The target is translation initiation factor IF-1 from Mycoplasmopsis synoviae.

Target sequence: MAKDAIKLRAKVLEAYSMDDYLVELENKQQIKAKISGKMRVNRIRILPGDLVDVELSSYDLTKGRITYRHK

Starting nanobody, numbered sequentially along the chain: EVQLVESGGGLVQPGGSLRLSCAASGFTSDYYWDSWVRQAPGKGLEWVATIMSGDGKIYYVDSVKGRFTISRDNAKKSLYLQMNSLRAEDTAVYYCARYDSSYDRRTKRPLAKHRGQGTLVTVSS

The predicted pose of the binder on its target:
């Protein structure tokens, strides 16, 4: 599961909640993504404008998970 | 009406090759990604490969890296999967899928998912 995930680069556009964000992929598609459990435990803060890695679920490619914040 | 139609499946011996095709019609978005997914007998869907619109970045599941090649011909509106060095565990119904449009925050419309009816690949001695 984790080692087979699609990893995409995205820019955070908006926070819907503490966990849910709107992100824009490099191909300009916008998707919803949730912060990963690891980032939540590590208290990583996500702000509009941040560059992030987003993994798509292999069970449902429409669901994105933010797994890393770039500086 | 949008449509995805897979073809090219068949019976092949281990080590053999097949090329799958997927014809897309009726789609109007320039922003999408296309994927191949497969379902082996008695198992759930497994993601195989993806190609993004625009930059054309390509991703594979580890089990097919080096053996399968996804490609797209935009003029023919077709998606392809070249499958080489086939193994028995590659036996599955293969579906092409398109994930188009963007999440619309105003209407809350989800990302659209479209999938064809599939084409059967059987790898057997």

All structures and binding outcomes here are computed, and none has been measured.

Problem: Where does the variant with S to K at binder position 102 land relative to the parent sequence, the best design so far?

Solution: On par in predicted binding, so the parent sequence stays. Neither side chain at this CDR3 position holds a steady contact, although the neighboring S101 gains contacts with target Q29 and Q30.

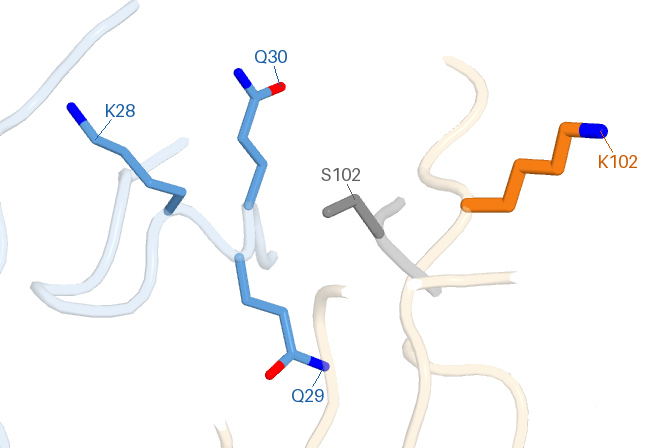
S to K at position 102 near target K28, Q29 and Q30, with the old side chain gray, the new one orange and target residues blue. Here and below, any dashes link polar atoms that lie close in one sampled model; a bond that most other predictions lack is treated as absent in the text.

Problem: Is it true that Y to R at position 99 would leave binding unaffected?

Solution: No, predicted binding drops sharply, and Y99 stays. In CDR3, it makes a backbone hydrogen bond with target Q29 and rests against target L61 and T62. With arginine, the complex cannot be placed reliably, which suggests that this patch suits an aromatic ring better than a flexible, charged chain.

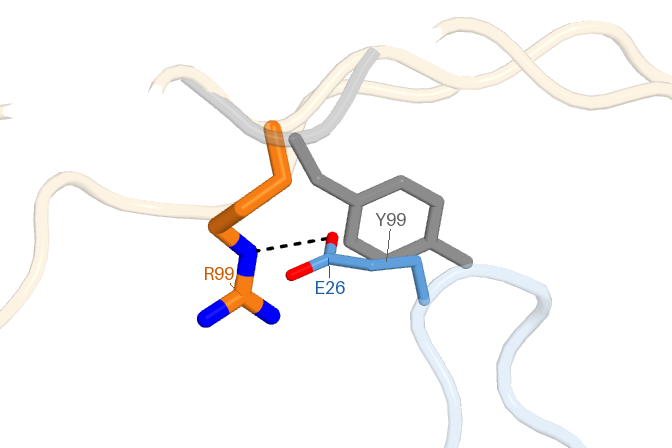
Y to R at position 99, with target E26 and the old binder overlaid on the new pose.

Problem: Could A to L at position 112 weaken the interaction?

Solution: Unlikely; it is predicted to stay similar, and the mutation is set aside. Neither residue at this CDR3 position steadily touches the target, so the extra bulk apparently has nothing to fill.

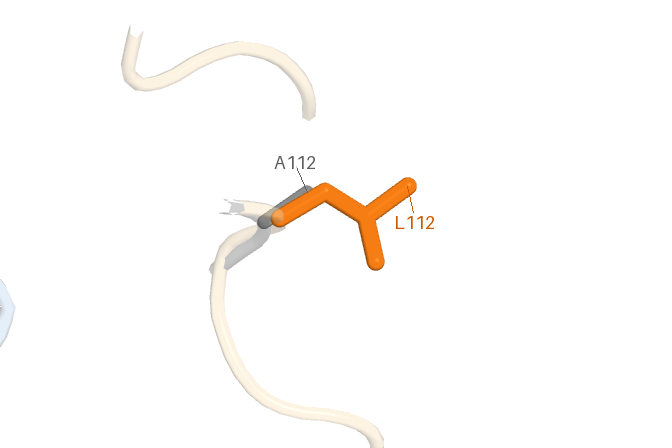
A to L at position 112, with no target residue close enough to draw.

Problem: If the binder carried S to Q at position 102, would its binding get stronger?

Solution: No, modelled binding stays about the same. Unlike serine, glutamine hydrogen-bonds to the backbone of target K28 and lies against target Q29 and Q30. Added contacts need not bring a benefit, and S102 remains.

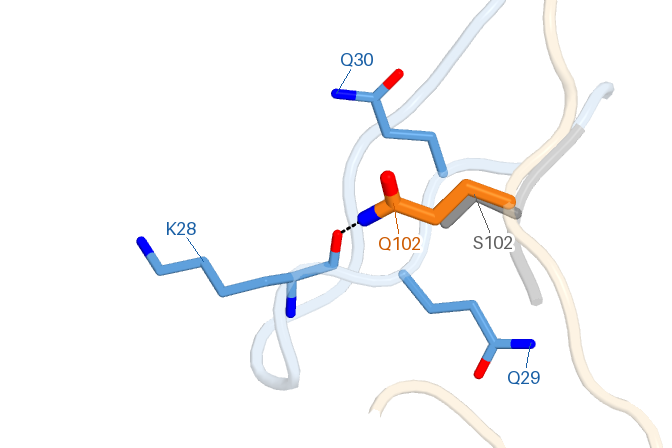
S to Q at position 102, with target K28, Q29 and Q30.

Problem: Put plainly, does D to G at position 55 help or harm binding?

Solution: Neither, really, by prediction, so D55 stays. Glycine removes a CDR2 negative charge near the acidic target E26, but binder S53 loses its hydrogen bond to target N27. The two effects may cancel.

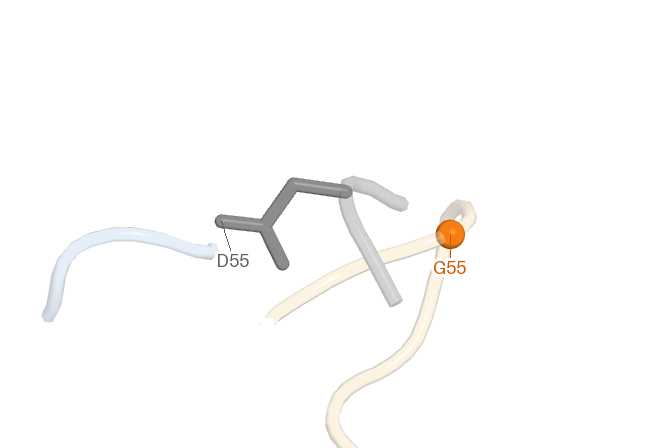
D to G at position 55, with the old binder overlaid on the new pose and no target residue close enough to draw.

Problem: Where does W to R at position 33 land relative to the parent sequence?

Solution: Below it in predicted binding, so the variant is dropped. W33, in CDR1, lies against target L25, Q29, I31, L56 and L61. Arginine hydrogen-bonds to target Q29 and the L61 backbone but gives up the nonpolar packing, probably a poor trade on so hydrophobic a patch.

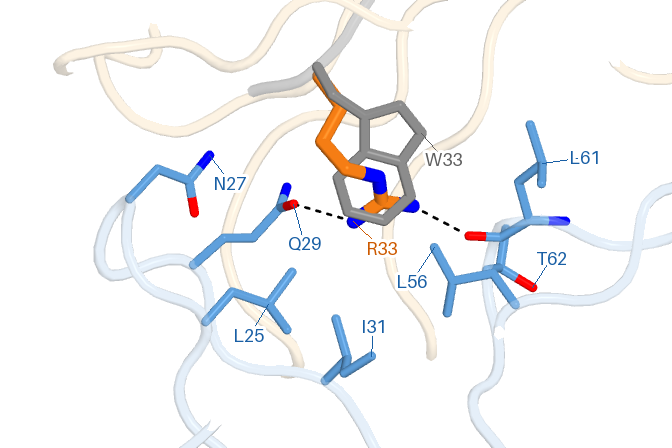
W to R at position 33, with target L25, Q29, I31, L56 and L61.

Problem: Is it true that S to D at position 102 would leave binding unaffected?

Solution: Yes, computed binding is essentially unaffected, and the parent sequence stands. Aspartate adds packing with target Q30 and a hydrogen bond to its backbone. With lysine, glutamine and aspartate all matching serine, this position seems indifferent to charge.

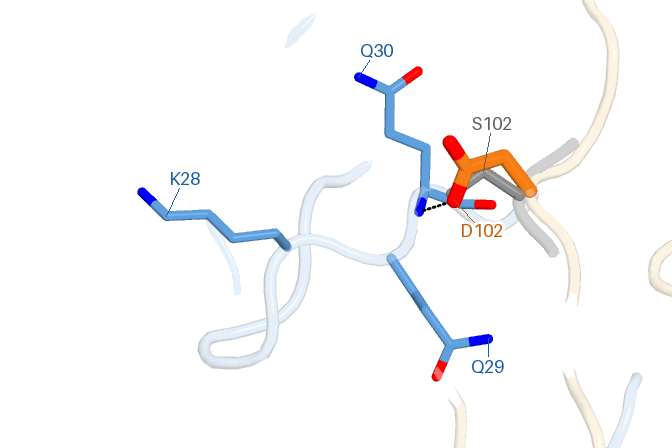
S to D at position 102, with target K28, Q29 and Q30.

Problem: Could W to K at position 33, D to R at position 100 and K to N at position 113 together weaken the interaction?

Solution: Yes, they are predicted to weaken it greatly, and none is kept. In the parent sequence, W33 covers the hydrophobic patch, while in CDR3 D100 grazes target Q29 and K113 leans on target T62. The variant yields no trustworthy bound arrangement. Charge at position 33 is a suspect, given the arginine result, but the three effects cannot be separated.

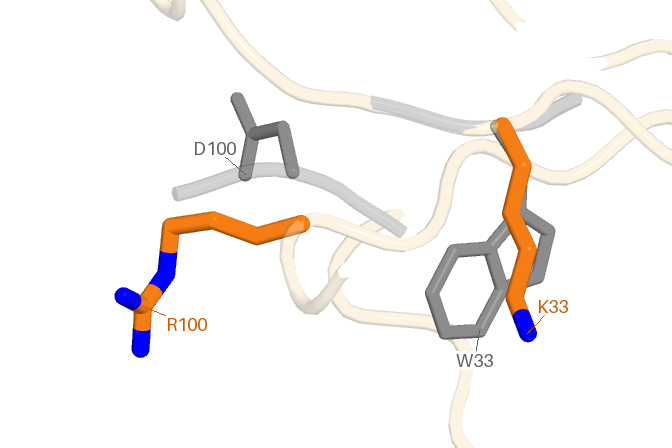
W to K at position 33 and D to R at position 100, with the old binder overlaid on the new pose and no target residue close enough to draw.

Problem: If the binder carried P to A at position 110, A to R at position 112 and K to E at position 113, would its binding get stronger?

Solution: Yes, it is predicted to get much stronger, and this variant becomes the parent sequence. Of these CDR3 residues, only K113 had a steady contact, with target T62. Now A110 just brushes target K32, and R112 and E113 graze T62, which hardly explains the gain.

Elsewhere, hydrogen bonds involving backbone atoms form from binder S53, S101 and K108 to target N27, Q30 and Y16, respectively, while W33 leaves target I31. The loop may settle differently, but no single mutation can take the credit.

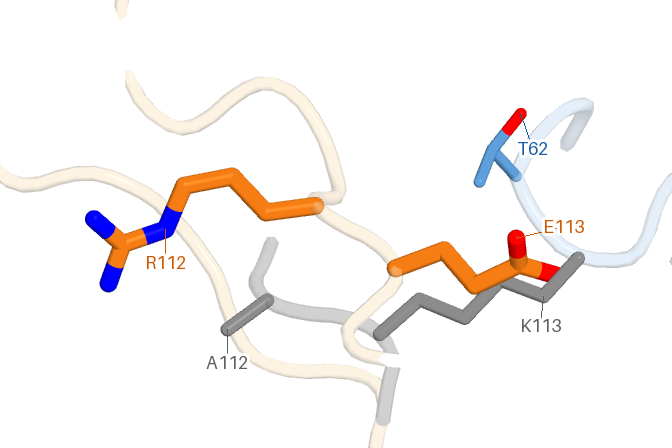
K to E at position 113 and A to R at position 112, with target T62.

Problem: Does K to R at position 108 help or harm binding?

Solution: Neither, according to the prediction, so K108 stays. Both long, positive CDR3 residues rest on target Y16 and make a backbone hydrogen bond with it.

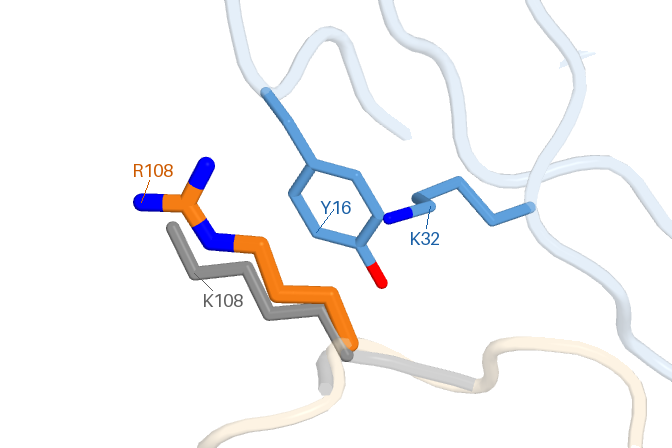
K to R at position 108, with target Y16 and K32.

Problem: Where does A to Y at position 110 land relative to the parent sequence?

Solution: Below it in modelled binding, and A110 is retained. Tyrosine only skims target K32, as alanine does. Despite some new contacts elsewhere, binder S53 and K108 lose their backbone hydrogen bonds to target N27 and Y16, so the large ring may disturb how the loops sit.

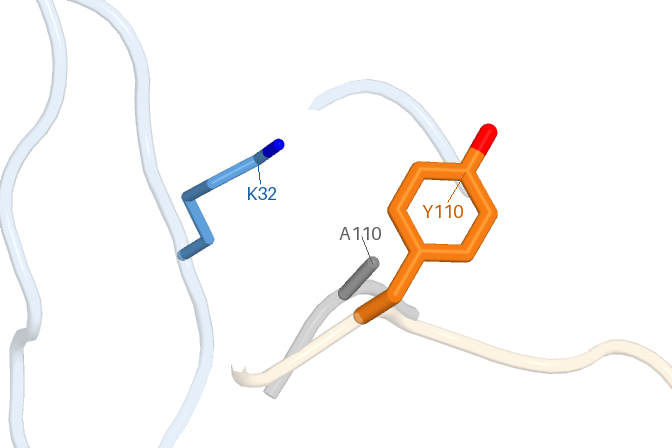
A to Y at position 110, with target K32.

Problem: Is it true that W to M at position 33 would leave binding unaffected?

Solution: No, predicted binding rises, and M33 joins the parent sequence. Tryptophan touches target L25, Q29 and L56, whereas methionine keeps only L56, and binder Y32 loses a backbone hydrogen bond to Q29. These losses do not explain the gain. Perhaps a smaller, flexible chain fits more easily while remaining nonpolar, unlike arginine or lysine.

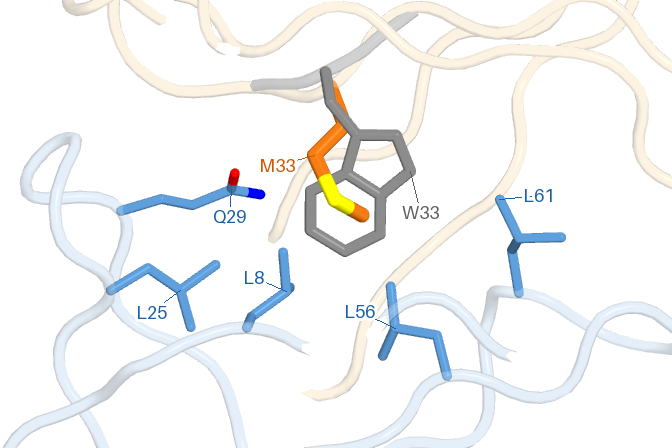
W to M at position 33, with target L8, L25, Q29, L56 and L61.

Problem: Could T to I at position 50 weaken the interaction?

Solution: Unlikely; it is expected to stay similar, so T50 remains. In CDR2, isoleucine keeps threonine's contact with target I6 and also reaches target L61. However, binder W47 loses its own packing against I6, so the coverage may simply be redistributed.

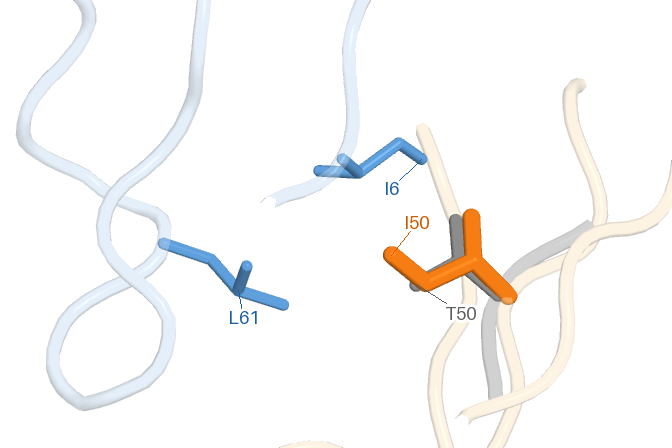
T to I at position 50, with target I6 and L61.

Problem: If the binder carried L to N at position 111, would its binding get stronger?

Solution: Yes, it is predicted to strengthen, and the mutation is kept. In CDR3, leucine lies against target I31 and T62. Asparagine instead sits against target K32 and T62 and hydrogen-bonds to both backbones. Its amide plausibly satisfies groups that leucine cannot, outweighing the backbone bonds lost from binder K108 to target Y16 and from binder R109 to target K32.

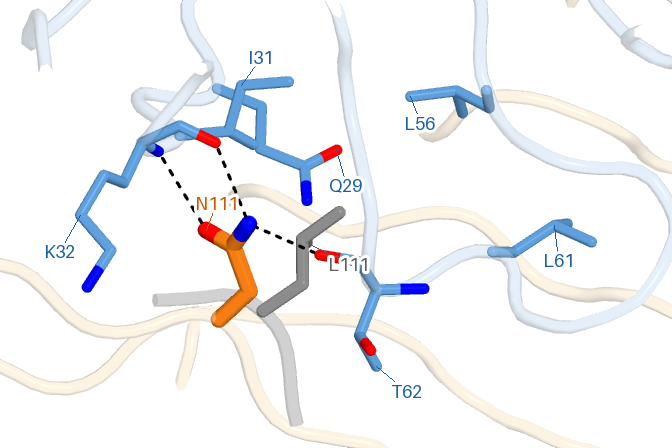
L to N at position 111, with target Q29, I31, K32, L56, L61 and T62.

The best design carries M33, A110, N111, R112 and E113, and is predicted to bind far better than the start: EVQLVESGGGLVQPGGSLRLSCAASGFTSDYYMDSWVRQAPGKGLEWVATIMSGDGKIYYVDSVKGRFTISRDNAKKSLYLQMNSLRAEDTAVYYCARYDSSYDRRTKRANREHRGQGTLVTVSS

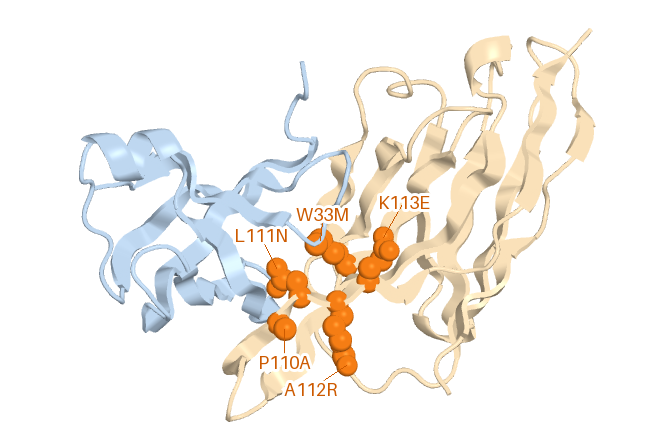
The final complex, with the target pale blue, the binder pale orange and side chains that differ from the start as orange spheres.

The predictions favor a binder that covers this target's nonpolar surface and hydrogen-bonds to the nearby backbone. They prefer flexible, nonpolar methionine at position 33 against target L56, aromatic Y99 against target L61 and T62, and a small amide at position 111 for the backbones of target K32 and T62. They also favor A110, R112 and E113 as a set.

Binder W47, T50 and Y59 cover target I6, Y32 and S53 bond to target N27, K57 pairs with target E26, and K108 and R109 rest on target Y16, although most of these positions are untested. The mutations tried singly at binder positions 50, 55, 102, 108 and 112 make little predicted difference. The predictions argue against positive charge at position 33, arginine at position 99 and a bulky ring at position 110.